A nanobody against a Silvimonas DUF2185 protein, edit by edit

The starting design was a 126-residue nanobody, modelled with its CDR3 loop lying across the strands of its target, a DUF2185 domain-containing protein from Silvimonas.

Target: MASSENQNNEQLDAKYSAHCIVSNRVLKDGARVGFLYREAADRDDDSGWCITAGDESQDYMDDVTNVSYVTLSAVLKCDSTIMNLLDSEVGAEYVRVGSSALFVRA

Starting nanobody: QVQLVESGGGLVQAGGSLRLSCAASGNIDSLYIMGWYRQTPGSQRELVATILLRSDTNAGNTNYVDSVKGRFTISGDNAKNTVYLQMSSLKPEDTAVYYCNLLLIDRGYMRVSEYWGQGTQVTVSS

Modelled complex:
């Protein structure tokens, strides 16, 4: 018998099954999302979203082992504050400002 | 490197007005967001307002926290790389150090560079 958390995760997994590029600062190290943008996808399973904490160094981002390709639902389990942004069209770009869930559309 | 210099702080009576300025200098050739934050002793810096100063499609877009809406106006002068905060109907609870912030977007590296000014004191007496 699934709990309400299990039902929410199943709904999340079903709706957000497309993949994204995400930095391991967010996925593995507990950082909040600070920067995300959506580009055109060239794979069937790719949402086109690129998602980072924003404060990564240039050297960090140059190392492909610091980036993962995972479902959007996996990222939402790390940081749910971006959920309402993920329906945005290709070309959308957001930056977190302050310590709250406020994102500025660039 | 980007440097931010705030000015315009001071002492003002409740109900009064004050205009803060922040001039940005350095290598600013990409999309950027400027903003004002404020801080009282023992608290975290709080967002006050933002403006998107350079963008292909969305330049000029602003955001305000609820406590300042209708009283504060953020604006920018791209020719001077300067942002302003016009503060009106000032209250004692607006007393704080005000900090200028600049966020440079680097889409090629999927990152944002953040810069802060040194702060300017605003004191609102009752």
């Amino acid at each position: 018998m699934a709990s309400s958390e299990n039902q929410n995760n199943e709904q999340l997994d079903a709706k957000y099954s497309a993949h994204c590029i995400v930095s391991n600062r967010v996925l593995k190290d507990g950082a909040r999302v600070g920067f995300l943008y959506r580009e055109a996808a060239d794979r069937d399973d790719d949402s086109g979203w690129c998602i980072t904490a924003g404060d990564e160094s240039q050297d960090y981002m140059d190392d492909v082992t610091n980036v993962s390709y995972v479902t959007l639902s996996a990222v939402l389990k790390c940081d749910s504050t971006i959920m309402n942004l993920l329906d945005s069209e290709v070309g959308a770009e957001y930056v977190r400002v302050g310590s709250s869930a406020l994102f500025v559309r660039a | 490197q980007v440097q931010l210099v705030e000015s315009g702080g001071g002492l003002v009576q409740a109900g009064g007005s004050l205009r803060l300025s922040c001039a940005a200098s350095g290598n600013i050739d990409s999309l950027y967001i400027m903003g004002w934050y404020r801080q009282t002793p023992g608290s975290q810096r709080e967002l006050v307002a933002t403006i998107l100063l350079r963008s292909d499609t969305n330049a000029g877009n602003t955001n305000y926290v609820d406590s300042v809406k209708g009283r504060f106006t953020i604006s920018g002068d791209n020719a001077k790389n300067t942002v302003y905060l016009q503060m009106s109907s000032l209250k004692p609870e607006d007393t704080a150090v005000y900090y200028c912030n600049l966020l440079l977007i680097d889409r090629g590296y999927m990152r944002v560079s953040e810069y802060w000014g040194q702060g300017t004191q605003v004191t609102v007496s009752s």

Residues are numbered sequentially along each chain, not by an antibody scheme. The binder's Ile105 and Val112 shared the target's Phe35 and Val95, its Arg107 formed a salt bridge with the target's Glu93, and its Met110 and Val112 made backbone hydrogen bonds. CDR1, CDR2 and the framework met the target's stretch from Val95 to Ala106.

Every structure and outcome here was computed rather than measured. A script made each variant from the incumbent, the best design up to that point.

1. The first variant put isoleucine in place of the binder's Asn58, which had no steady target contact, and tyrosine in place of Arg111, which lay along the target's Glu56, Ser57 and Gln58 and hydrogen-bonded to the Glu56 backbone. The interface was predicted to bind far worse. No reliable pose emerged, and neither edit could be singled out.

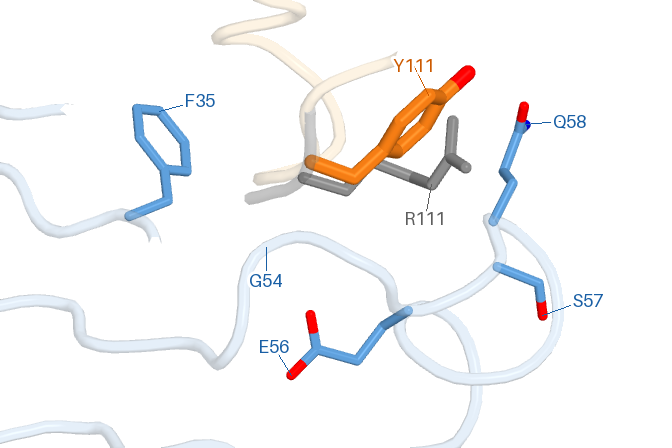
Tyrosine in place of Arg111 near the target's Glu56, Ser57 and Gln58, with the old side chain gray, the new one orange and target residues blue. Throughout, dashed lines are the polar contacts of just the one model drawn; some don't hold up in repeat predictions, and the text doesn't count them.

2. Tyrosine went in place of the binder's Leu52, which rested on the target's Ala106, and tryptophan in place of Tyr109, which met the target's Gln58 and Asp62. With both, predicted affinity fell steeply. The complex could not be modelled with confidence. Both edits added bulk, so crowding at either site was a possible cause.

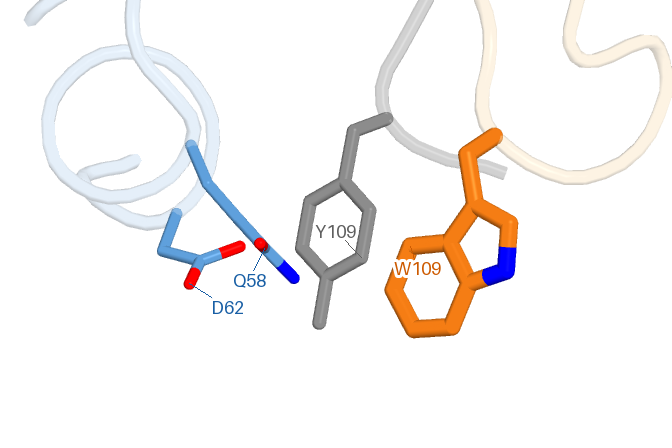
Tryptophan in place of Tyr109, beside the target's Gln58 and Asp62.

3. Next came leucine in place of Ser55, a CDR2 residue with no consistent hold on the target. Against the incumbent, predicted binding was roughly a tie. The leucine found no lasting partner either, so its larger hydrophobic surface presumably had nothing to cover.

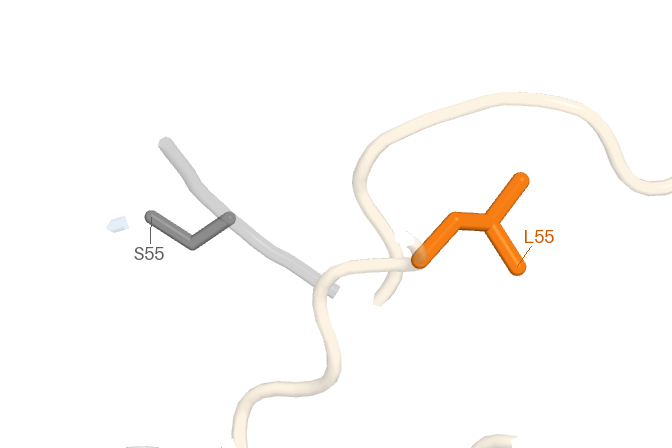
Leucine in place of Ser55, with the old binder overlaid on the new pose and no target residue near enough to draw.

4. This variant had valine in place of the binder's Ile105, which sat against the target's Phe35, Glu93 and Val95, and phenylalanine in place of Arg107, which touched the target's Tyr37 and paired with Glu93. Its modelled grip was far looser, and its placement uncertain. Phenylalanine cannot form a salt bridge, a plausible cost, although the valine was not tested separately.

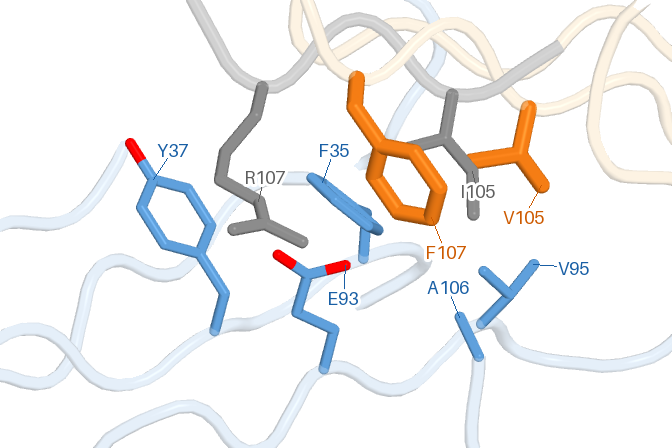
Phenylalanine in place of Arg107 and valine in place of Ile105, with the target's Phe35, Tyr37, Glu93 and Val95.

5. Asparagine went in place of the binder's unengaged Ser55, and threonine in place of Val112, which contacted the target's Phe35 and Val95 and bonded backbone to backbone with Gly54. The resulting interface was computed to bind much worse, with no dependable pose. Threonine resembles valine in shape but brings a hydroxyl to a hydrophobic patch. Since position 55 had tolerated leucine, threonine was the likelier, though unproven, cause.

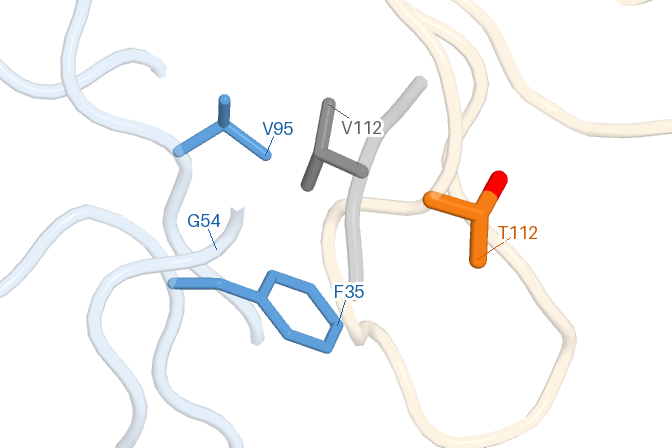
Threonine in place of Val112, overlaid on the earlier pose with the target's Phe35, Gly54 and Val95.

6. The script tried glycine in place of the binder's Asn58, still without a steady partner, and isoleucine in place of Arg111, which ran along the target's Glu56 to Gln58. Expected affinity dropped sharply, and no trustworthy complex formed. The same positions had changed in variant 1, again leaving their effects entangled.

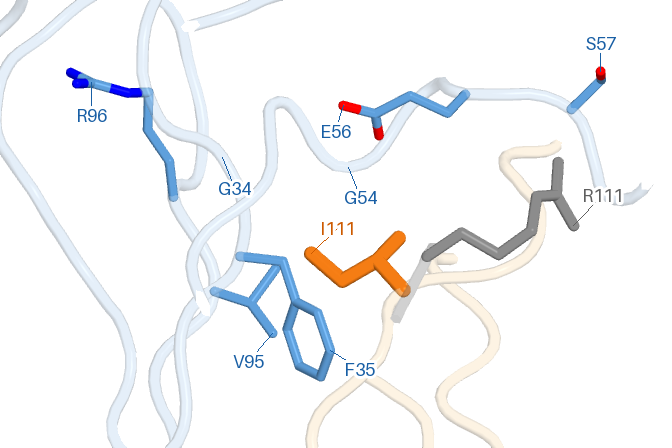
Isoleucine in place of Arg111, overlaid on the earlier pose near the target's Phe35, Gly54, Glu56 and Ser57.

7. Leucine went in place of the binder's Tyr109, the ring against the target's Gln58 and Asp62. In predicted binding, the advantage went to the incumbent. Leucine kept Gln58 but lost Asp62, perhaps because it has no polar group to offer an acid. The binder's Asn63 picked up the target's Leu102, while its Leu31 left Ala106 and its Arg111 lost some packing.

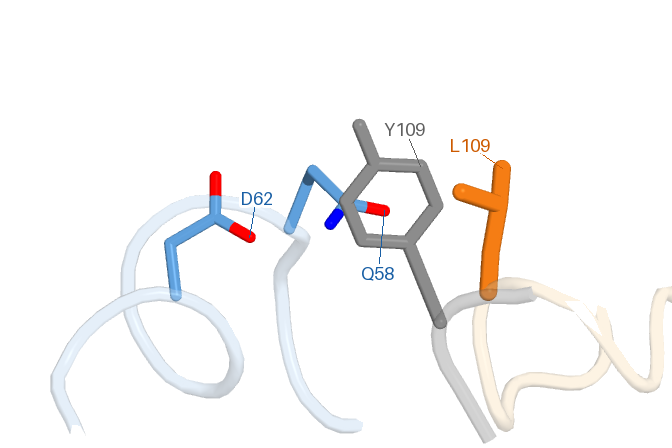
Leucine in place of Tyr109, with the target's Gln58 and Asp62.

8. The next edit was valine in place of the binder's Leu52, which leaned on the target's Ala106. The variant's predicted grip was tighter, and it became the incumbent. Valine only grazed the target's Val104, Arg105 and Ala106, but the binder's Thr50 now reached Val104. The shorter side chain may have let CDR2 settle closer.

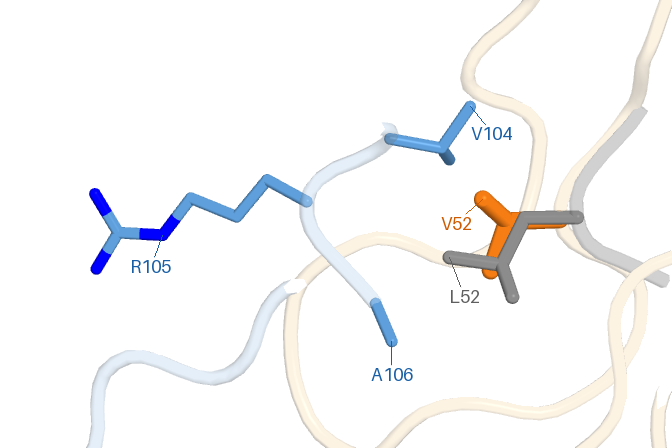
Valine in place of Leu52, facing the target's Val104, Arg105 and Ala106.

9. Threonine went in place of the binder's Leu31, by then just brushing the target's Glu93, and isoleucine in place of Arg111, with its packing and hydrogen bond along the target's Glu56 to Gln58. This interface was predicted to bind better, and both edits were kept. Thr31 met the target's Ala106, Ile111 touched Glu56, and the binder's Met110 gained Phe35. The binder's Thr50 slipped off Val104, and its Asn58 lost contacts it had acquired with Ala106. Neither edit earned sole credit, but arginine was evidently dispensable here, casting suspicion on the Asn58 edits in variants 1 and 6.

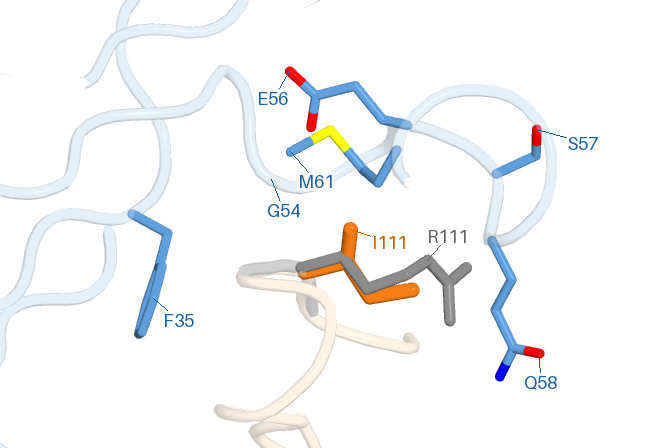
Isoleucine in place of Arg111, near the target's Glu56, Ser57, Gln58 and Met61.

10. This variant carried serine in place of the binder's Thr50, which lightly touched the target's Val104, and lysine in place of Ile105, seated on the target's Phe35, Glu93 and Val95. Predicted affinity fell a long way, leaving no credible pose. Even with Glu93 nearby, a charge between Phe35 and Val95 would probably be costly, though the serine may have contributed.

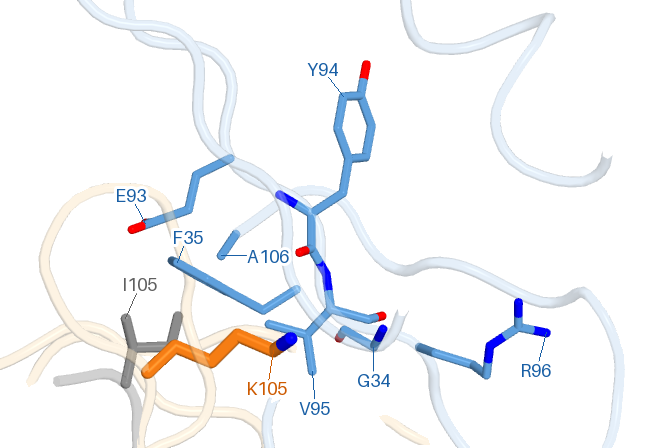
Lysine in place of Ile105, overlaid on the earlier pose with the target's Phe35, Glu93 and Val95.

11. Methionine went in place of the binder's Leu53 and tyrosine in place of Ser113, neither of which had steadily touched the target. On computed binding the advantage went to the variant, which became the incumbent. Tyr113 hydrogen-bonded to the target's Gln58, while Met53 stayed out of contact. The binder's Leu47 reached the target's Val97, and its Asn58 regained packing and a hydrogen bond at Ala106. Tyrosine's longer reach offered the simplest explanation, but an indirect effect of methionine remained possible.

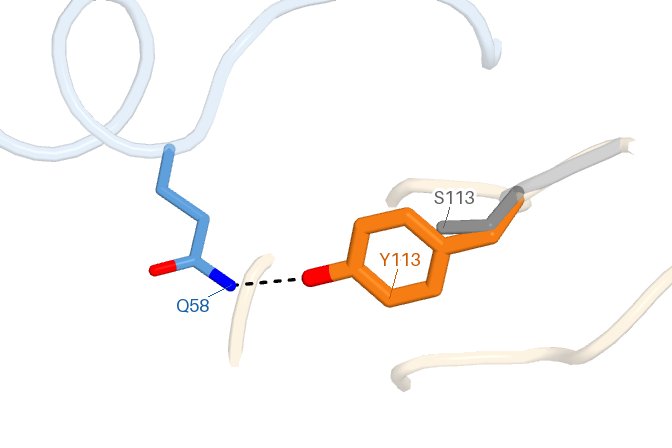
Tyrosine in place of Ser113, with the target's Gln58.

12. Two earlier edits returned together: valine in place of the binder's Ile105, on the target's Phe35, Glu93 and Val95, and tryptophan in place of Tyr109, on Gln58 and Asp62. The modelled grip was about as tight as before, so the incumbent stayed. Valine retained only Phe35, while tryptophan added Met61 and the binder's Ile111 spread onto Ser57, Gln58 and Met61. Gains may have offset losses. Although the background had changed, this pointed toward the binder's Tyr52 and Phe107 as the trouble in variants 2 and 4.

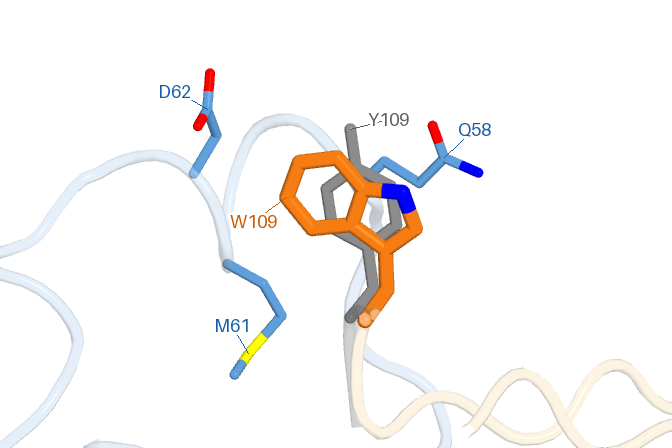
Tryptophan in place of Tyr109, beside the target's Gln58, Met61 and Asp62.

13. Leucine went in place of the binder's Ile111, which touched the target's Glu56. The interface was predicted to bind no differently, and the edit was dropped. Leucine extended to the target's Gly54, Gln58 and Met61, while the binder's Leu47 lost Val97. Broader contact here brought no evident net benefit.

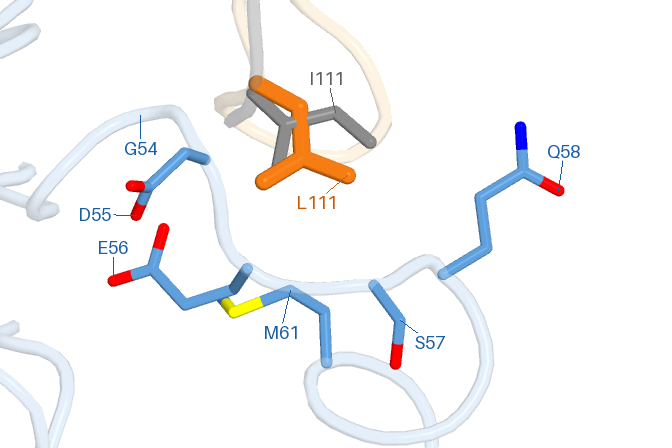
Leucine in place of Ile111, near the target's Gly54, Glu56, Gln58 and Met61.

14. Histidine went in place of the binder's Tyr109, against the target's Gln58 and Asp62. Expected affinity held steady, leaving the incumbent unchanged. Histidine kept Gln58 and hydrogen-bonded to Asp62, while the binder's Met110 gained Met61 and its Ile111 gained Gln58. Like tyrosine and tryptophan, and unlike leucine, it offered a ring with a polar group, which seemed to suit this site.

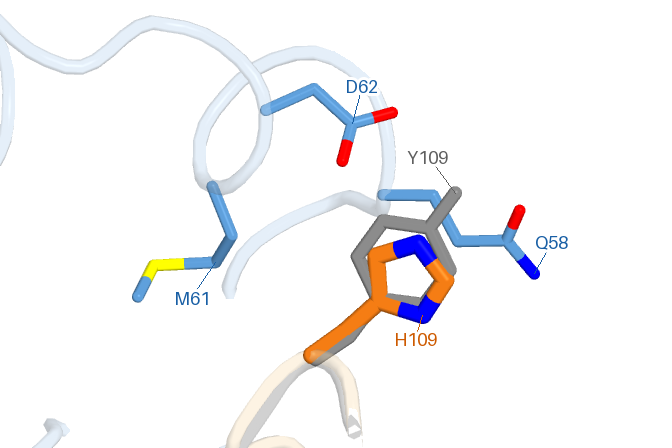
Histidine in place of Tyr109, with the target's Gln58, Met61 and Asp62.

15. Serine went in place of the binder's Met110, which lay against the target's Phe35, Cys50 and Thr52 and hydrogen-bonded through the backbone to Thr52. Predicted binding was about level, and methionine stayed. Serine gave up the Cys50 and Thr52 packing but preserved Phe35 and the hydrogen bond, while the binder's Ile111 gained Gly54. The backbone may have mattered more here than the side chain.

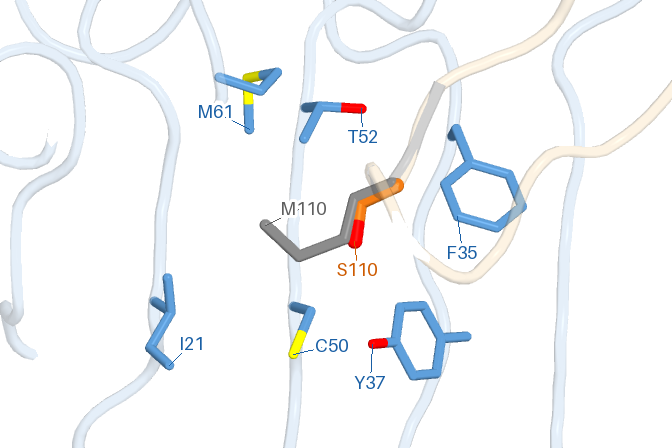
Serine in place of Met110, among the target's Phe35, Tyr37, Cys50 and Thr52.

16. This variant had leucine in place of the binder's Val52, now resting on the target's Ala106, and alanine in place of Tyr113, the hydrogen-bond partner of the target's Gln58. Its predicted grip was far looser, with no convincing pose. It removed features of two earlier improvements, yet the starting design had docked with Leu52 and a small residue at 113, so the contacts did not explain the size of the fall.

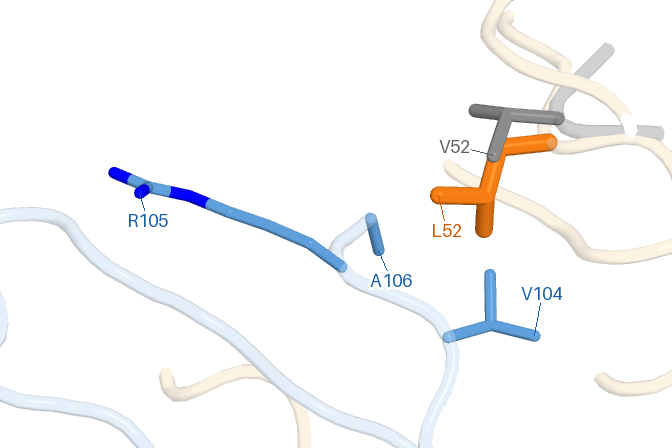
Leucine in place of Val52, overlaid on the earlier pose with the target's Val104, Arg105 and Ala106.

17. Threonine went in place of the binder's Ile111, beside the target's Glu56. The interface was computed to bind about as well, and isoleucine was retained. Threonine hydrogen-bonded to the Glu56 backbone, the binder's Val112 gained packing with Gly54, and its Met110 traded Phe35 for Met61. A polar contact apparently served as well as a nonpolar one.

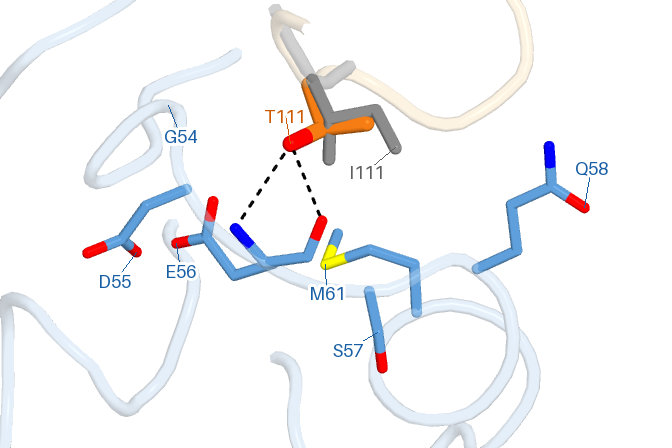
Threonine in place of Ile111, near the target's Gly54, Glu56, Ser57 and Gln58.

The best design overall was variant 11, carrying Thr31, Val52, Met53, Ile111 and Tyr113. It was predicted to bind far better than the start, through a confidently modelled interface.

Final nanobody: QVQLVESGGGLVQAGGSLRLSCAASGNIDSTYIMGWYRQTPGSQRELVATIVMRSDTNAGNTNYVDSVKGRFTISGDNAKNTVYLQMSSLKPEDTAVYYCNLLLIDRGYMIVYEYWGQGTQVTVSS

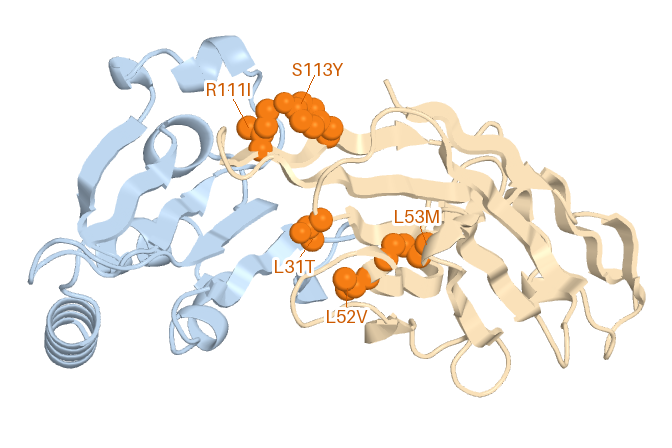
The final complex, with the target pale blue, the binder pale orange and side chains that differ from the start as orange spheres.

For this target, the predictions favored a hydrophobic center: isoleucine or perhaps valine at binder position 105 and valine at 112, over the target's Phe35 and Val95. Around it, they favored the binder's Arg107 paired with the target's Glu93, and backbone hydrogen bonds from binder positions 110 and 112 to the target's Thr52 and Gly54. At the target's Gln58 and Asp62, they preferred a ring with a polar group at binder position 109, with Tyr113 reaching Gln58. Near the target's Ala106, they favored the binder's compact Val52 and retention of its Asn58. The binder's Ile33, Tyr37, Leu47 and Thr50 completed the modelled interface but were never tested alone.

The predictions left some freedom on the binder: isoleucine, leucine or threonine at 111, methionine or serine at 110, and serine or leucine at 55. They argued against leucine at 109. Less certainly, because these edits came in pairs, they discouraged a charge at 105, a polar side chain at 112, a bulky ring at 52, and replacing Arg107 or Asn58.